Mutating a minibinder against a glutaredoxin domain-containing protein

The surface that the binder covers on this glutaredoxin domain-containing protein is part loop and part helix. It offers threonine hydroxyls, a patch of nonpolar side chains and a loop bearing an arginine. The binder is a helical miniprotein of 85 residues. All structures and outcomes here are computed predictions, and none has been tested experimentally.

Target sequence: MKNCQIERRRQMKHSSTNSVIIYTTPTCPDCRALKTWLKEQDITFQERDLTDPSVMEEAKARTGVRVAPITIVGSQIFYGTFASQKPGLMAALDLSTPA

Starting binder: QSPLEILRILMRLLRKIIRRLRKGRSAEKYIKIFKRYVSKALHKPPSKEESRDAVREAERIKRRAERRGLTKAVKLVDMILFILQ

Predicted structure:
């Protein structure tokens, strides 16, 4: 899927828990879907609003991505529609296939 | 709305905001609308080809805003430049 880019780094950890940061906008259906799904999985996340200029600057420096939503799990960056992000997020968050 | 239509609206709003800020007037109503269109553009940004003329115009606007000390306007122009590049 061309709309899901994964920048992968060697992981050097003994824990399945990663920090999760999401960059969203208020009027974005995929952002709402992403948040709803993360909550259903009991995943703690920080949300940053891309319509705040300082947050947009932060996202640019961190990711270079110009599409919302953006999800960062540890060192991995996912972006694009929620549907395109979901398989990679499940792997990065060590989640089973949804029932 | 196509990505190009959204871009045209963003540029029109940016110019309106700058005119108001130069006159010492509130632009908050237009900034709120501007941010709504930023959200739309981040969902489906214009292609690099669609963006080329707008990048040049935005860079010109940024230089003028910097010379005038319009810090808020510079931040809004940088948001547009982020979307376009």
């Amino acid at each position: 899927m061309k709309n899901c880019q994964i920048e992968r780094r060697r992981q050097m950890k003994h824990s399945s828990t990663n920090s999760v940061i999401i960059y969203t906008t208020p009027t974005c259906p995929d952002c709402r879907a992403l948040k709803t799904w993360l909550k259903e999985q009991d995943i703690t996340f920080q949300e940053r609003d891309l319509t705040d200029p300082s947050v947009m600057e932060e996202a640019k420096a961190r990711t270079g991505v110009r599409v919302a939503p953006i999800t960062i799990v540890g060192s991995q960056i996912f972006y694009g529609t929620f549907a395109s992000q979901k398989p990679g997020l499940m792997a990065a968050l060590d989640l089973s296939t949804p029932a | 709305q196509s990505p190009l239509e959204i871009l045209r609206i963003l540029m029109r709003l940016l110019r309106k905001i700058i005119r108001r800020l130069r006159k010492g007037r509130s632009a908050e109503k237009y900034i709120k609308i501007f941010k709504r269109y930023v959200s739309k553009a981040l969902h489906k940004p214009p292609s690099k080809e669609e963006s080329r003329d707008a990048v040049r115009e935005a860079e010109r606007i940024k230089r003028r805003a910097e010379r005038r000390g319009l810090t808020k306007a510079v931040k809004l122009v940088d948001m547009i430049l982020f979307i376009l590049q």

At the start, the binder's second helix sets K35 against target T51, hydrogen bonds through S39 to target T25 and T27, and rests L42 on target L50, M56 and R66. In the following loop, P45 lies against target R66 and V67, and the P46 backbone hydrogen bonds to that arginine. From the fourth helix, K75, M79, F82 and I83 cover a strip of the target that includes P53, M56 and R66. Each step mutates the reference, meaning the best design so far.

Step 1 makes R36E and L76Y, and the pair is predicted to be helpful. In the fourth helix, L76 has no lasting contact with the target, whereas tyrosine reaches target P53. Binder I83 also gains a contact with target M56, while E36 only grazes target T27. Aromatic rings stack well against proline, so the tyrosine is a plausible contributor, though its effect is not isolated. Both mutations enter the reference.

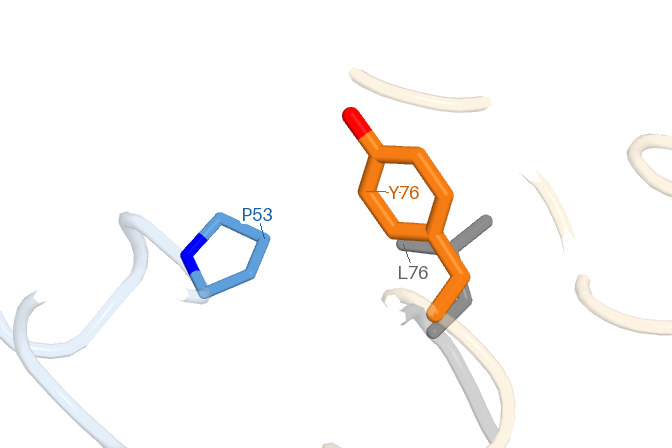
L76Y beside target P53, with the old side chain in gray, the new one in orange and the target in blue. Throughout, dashed lines are the polar contacts of just the one model drawn; the text goes by what most predictions agree on, which may be fewer bonds.

Step 2 tries R22E and K40I, which are predicted to be harmless but bring no gain. Neither position, in the first and second helices respectively, engages the target before or after, which probably explains why their charges matter little. The reference stays as it is.

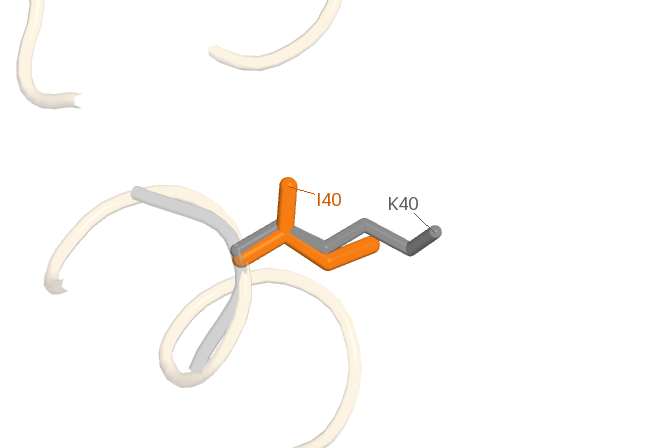
K40I, with no target residue close enough to be drawn.

Step 3 pairs Y76T with F82L and comes out far behind in the prediction. In the reference, these fourth-helix rings lie on the target, Y76 on P53 and F82 on M56, E57 and K60. The mutant cannot be placed reliably, so its contacts are unknown. The smaller side chains may cover too little of this surface, and both are dropped.

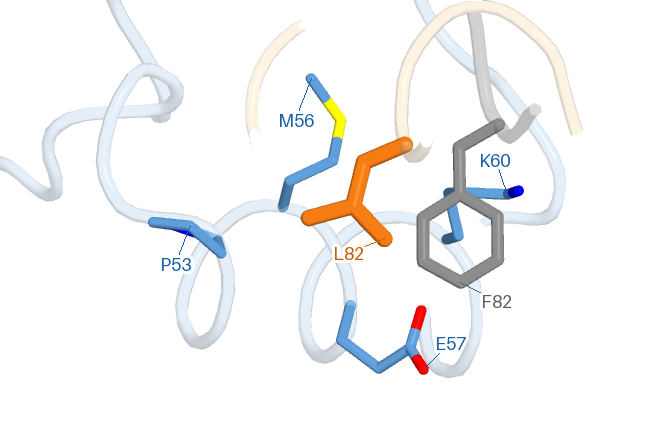
F82L with target P53, M56, E57 and K60.

Step 4, K35D with Q85Y, is predicted to be very harmful. Beforehand, K35 rests on target T51 and the terminal Q85 brushes target K60 and R66. Afterwards there is no dependable model of the complex. Aspartate may be too short to replace lysine, and its charge may suit the nearby target D49 and D52 poorly, but the bulky tyrosine could share the blame. Neither is kept.

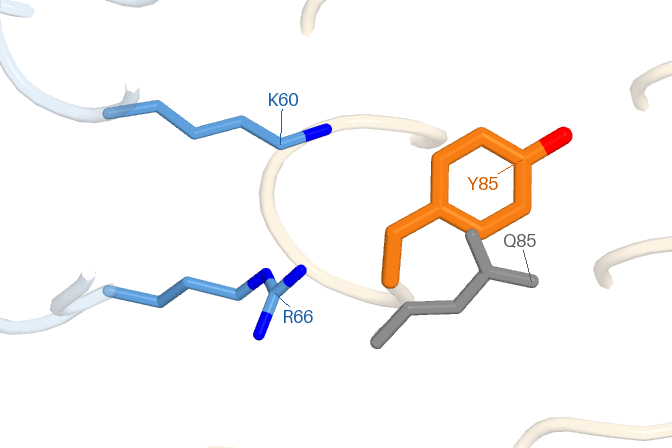
Q85Y with target K60 and R66.

Step 5 introduces I6V and H43Q, and the design outperforms the reference in silico by a wide margin. Position 6, in the first helix, stays out of the interface. In the second helix, H43 only skims target D30, while glutamine settles against target C28. Its flexible, polar side chain may fit this loop better than a rigid ring, although an indirect effect of V6 remains possible. This becomes the reference.

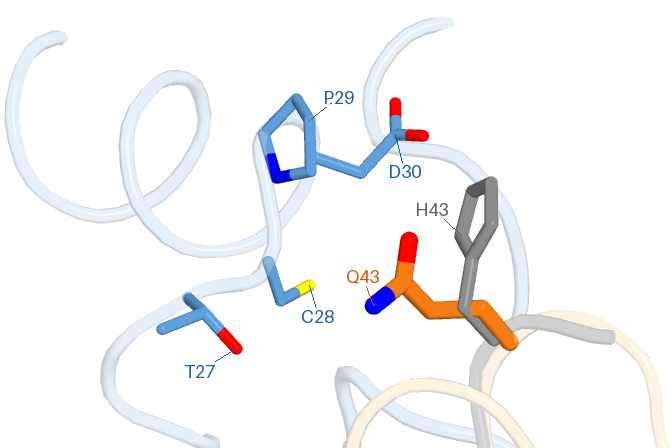
H43Q with target T27, C28, P29 and D30.

Step 6 makes K35T and Q85D, giving a design predicted to bind far more weakly. Threonine still touches target T51, and D85 lightly meets target K60 as well as R66, but binder Y76 loses target P53. That loss suggests a shift in how the binder sits, though the contacts only partly explain so large a drop. The reference stands.

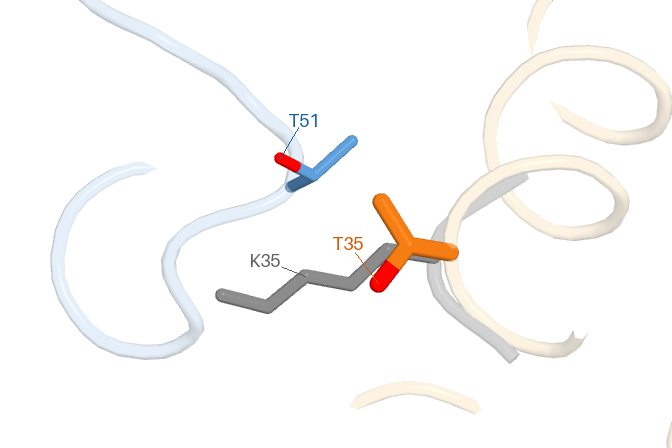
K35T beside target T51.

Step 7 combines E36L with P45A and underperforms in silico. Position 36 grazes target T27 with either side chain. The loop residue P45 lies against target V67, whereas alanine gives that up and only brushes target R66. Proline probably supplies both nonpolar surface and a stiff backbone here. The pair is discarded.

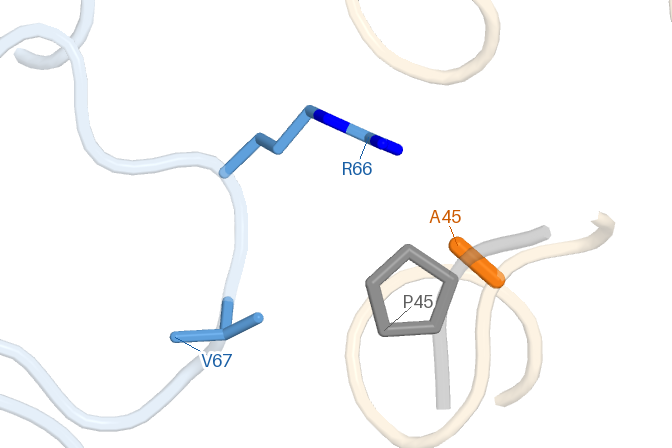
P45A with target R66 and V67.

Step 8, R68K with K72E, comes out level in the prediction. These binder positions, in the third and fourth helices, form no persistent target contact in either design, so even a charge reversal appears tolerated. The reference is unchanged.

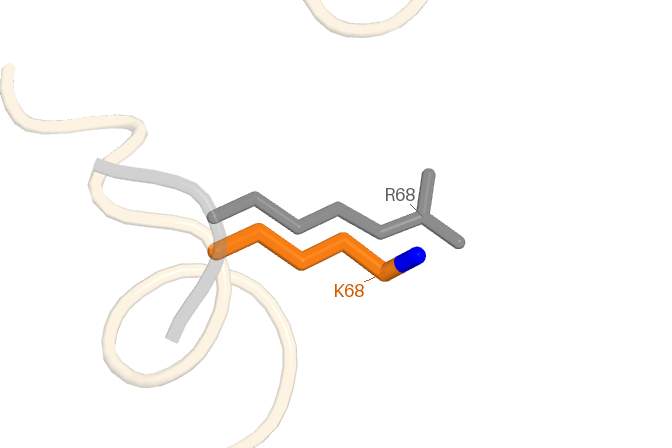
R68K, with no target residue near enough to show.

Step 9 brings in S47D and A58L and comes out ahead in the prediction. Neither the loop position 47 nor position 58 in the third helix holds a target contact, before or after. Elsewhere, binder K48 comes to lie against target R66, despite their like charges, and binder L42 leaves it. The benefit may be indirect, perhaps from aspartate capping the start of the third helix or leucine filling space within the binder. Both mutations are carried forward.

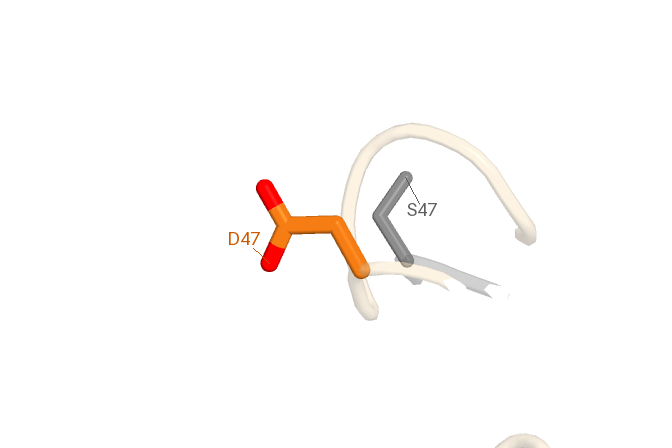
S47D, with no target residue within drawing range.

Step 10 tests S26N and I83S, which are predicted to be strongly harmful. Binder S26 sits in a loop off the interface, while I83 touches target M56 and hydrogen bonds through its backbone to target R66. The mutant yields no trustworthy placement. Serine could still make a backbone bond, so lost nonpolar contact with the methionine is a reasonable guess at the cause. Both mutations are set aside.

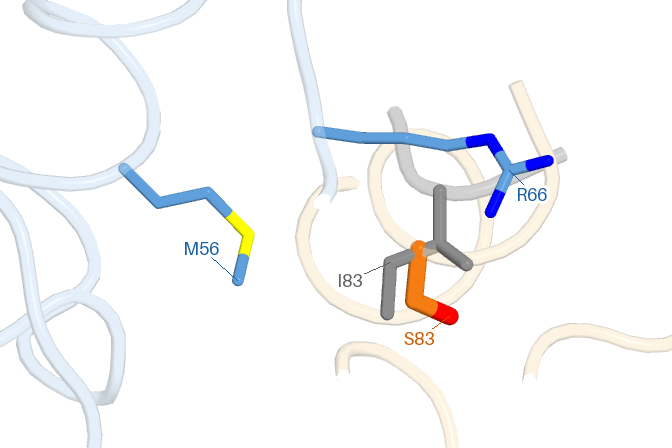
I83S with target M56 and R66.

Step 11 makes V38K and Q43M in the second helix, and the design falls far behind in the prediction. In the reference, V38 lightly touches target M56 and Q43 rests on target C28. The new complex is too uncertain to read. Lysine may bring a charge into a nonpolar spot, and methionine lacks glutamine's polar amide, so either could be responsible. The reference holds.

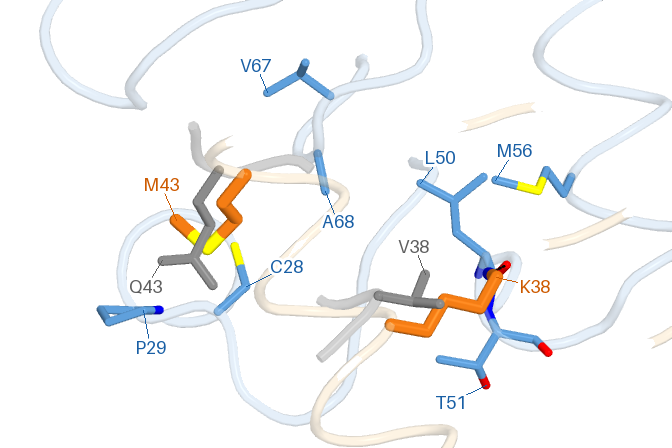
Q43M and V38K with target C28, P29, L50, T51, M56, V67 and A68.

Step 12 pairs K35R with K48D, and the result is predicted to bind much more weakly. Arginine keeps the contact with target T51, adds hydrogen bonds to it and forms a salt bridge with target D49. Binder V38, L42 and Q43 gain contacts too. D48 removes the like charge beside target R66 but scarcely reaches it. Losing the long lysine side chain there may matter, yet the contacts mostly look improved and do not explain the outcome. Neither mutation is retained.

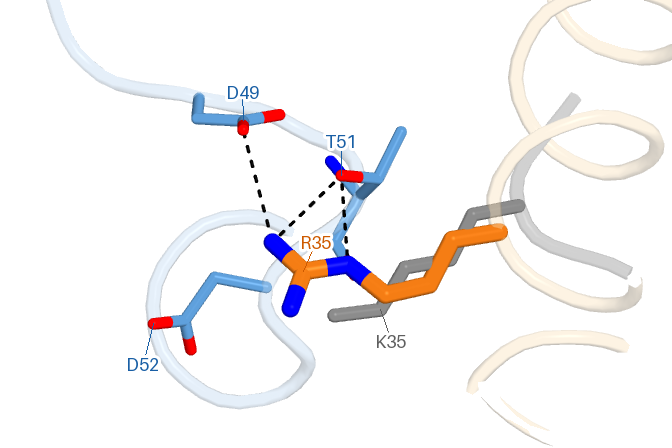
K35R with target D49, T51 and D52.

Step 13 tries P45E with K48D and is predicted to be harmful. Where proline lies against target R66 and V67, glutamate only grazes the valine, and D48 loses the arginine altogether. The binder's backbone bond to target R66 moves from P46 to L84, and Q43 leaves target C28. Acidic residues might seem natural partners for an arginine, but loop shape appears to count for more. The pair is dropped.

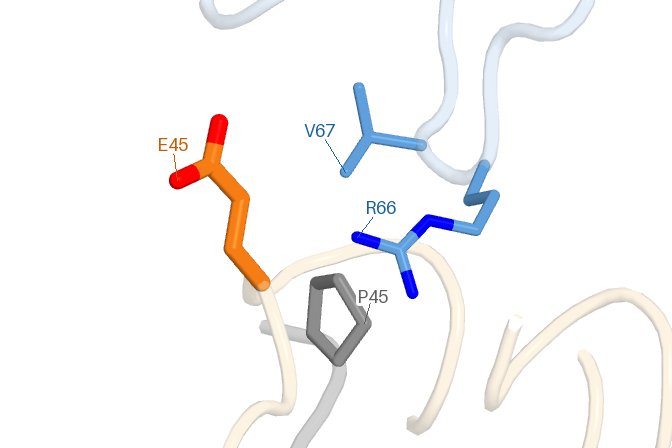
P45E with target R66 and V67.

Step 14, K35G with P45L, underperforms heavily in silico. Glycine keeps only a trace of the contact with target T51, and leucine merely brushes target R66, without proline's hold on target V67. Also lost are the backbone bond between L42 and target A68, the P46 bond to target R66 and the Q43 contact with target C28. This whole stretch of the binder seems to loosen, and the reference is kept.

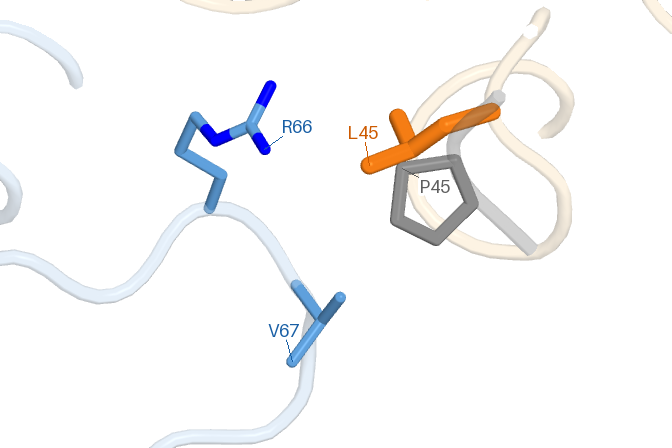
P45L with target R66 and V67.

Step 15 introduces Q43V and P45Y, which are predicted to be very harmful. The short, branched valine does not reach target C28. Tyrosine lies on target R66 but not V67, and binder P46 and K48 both lose their contacts with that arginine. A larger ring apparently cannot stand in for proline's backbone geometry, though the valine may contribute as well. Neither is adopted.

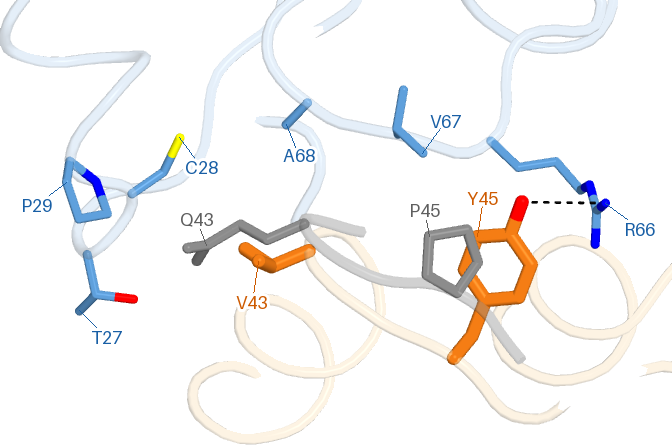
P45Y and Q43V with target T27, C28, P29, R66, V67 and A68.

Step 16 makes E36R and Q43N and lands far behind in the prediction. The restored arginine loses the light touch on target T27, and asparagine no longer meets target C28. Binder P45 leaves target V67, and the backbone bonds from L42 and P46 disappear. Asparagine keeps the amide but is one carbon shorter, which suggests that reach matters at position 43, although E36R clouds the comparison. The reference stays.

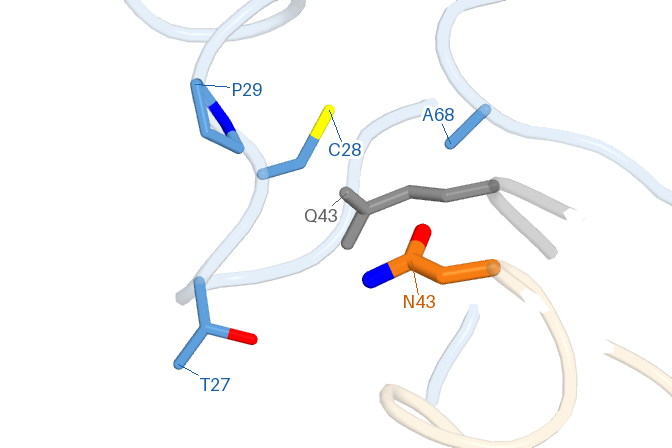
Q43N with target T27, C28, P29 and A68.

The best design is the reference from step 9, carrying I6V, R36E, H43Q, S47D, A58L and L76Y. It is predicted to bind far more tightly than the starting binder, and its interface is modelled with confidence.

Final binder: QSPLEVLRILMRLLRKIIRRLRKGRSAEKYIKIFKEYVSKALQKPPDKEESRDAVRELERIKRRAERRGLTKAVKYVDMILFILQ

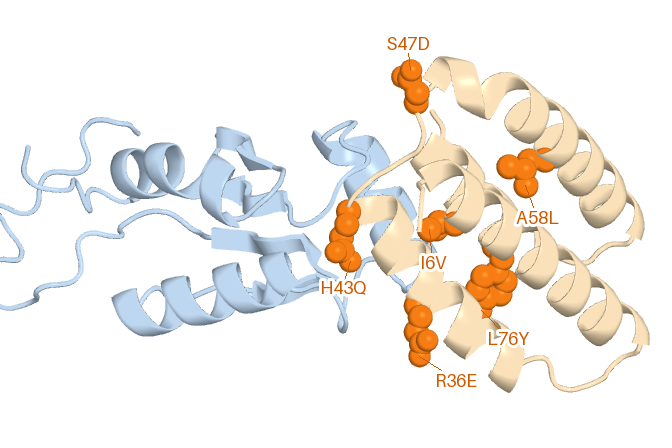
The whole final complex, with the target in pale blue, the binder in pale orange and the side chains that differ from the start as orange spheres.

Because the mutations all come in pairs, preferences at single positions are inferences. On the binder's fourth helix, the predictions favor large aromatic or nonpolar side chains, with Y76 on target P53 and F82 and I83 around target M56. On the second helix they favor lysine at 35 against target T51 and glutamine at 43 against target C28. In the loop they favor proline at 45, over target R66 and V67. Binder S39, L42, P46, K75 and M79 supply further hydrogen bonds and nonpolar contact, but alternatives there are untested.

The predictions disfavor designs that shrink the fourth-helix side chains or replace K35, Q43 or P45, even with close chemical relatives. Designs with an acid at binder position 45, 48 or 85, near target R66, also fare poorly. Overall, the modelled target appears to favor close nonpolar fit and preserved backbone hydrogen bonds over added charge pairs.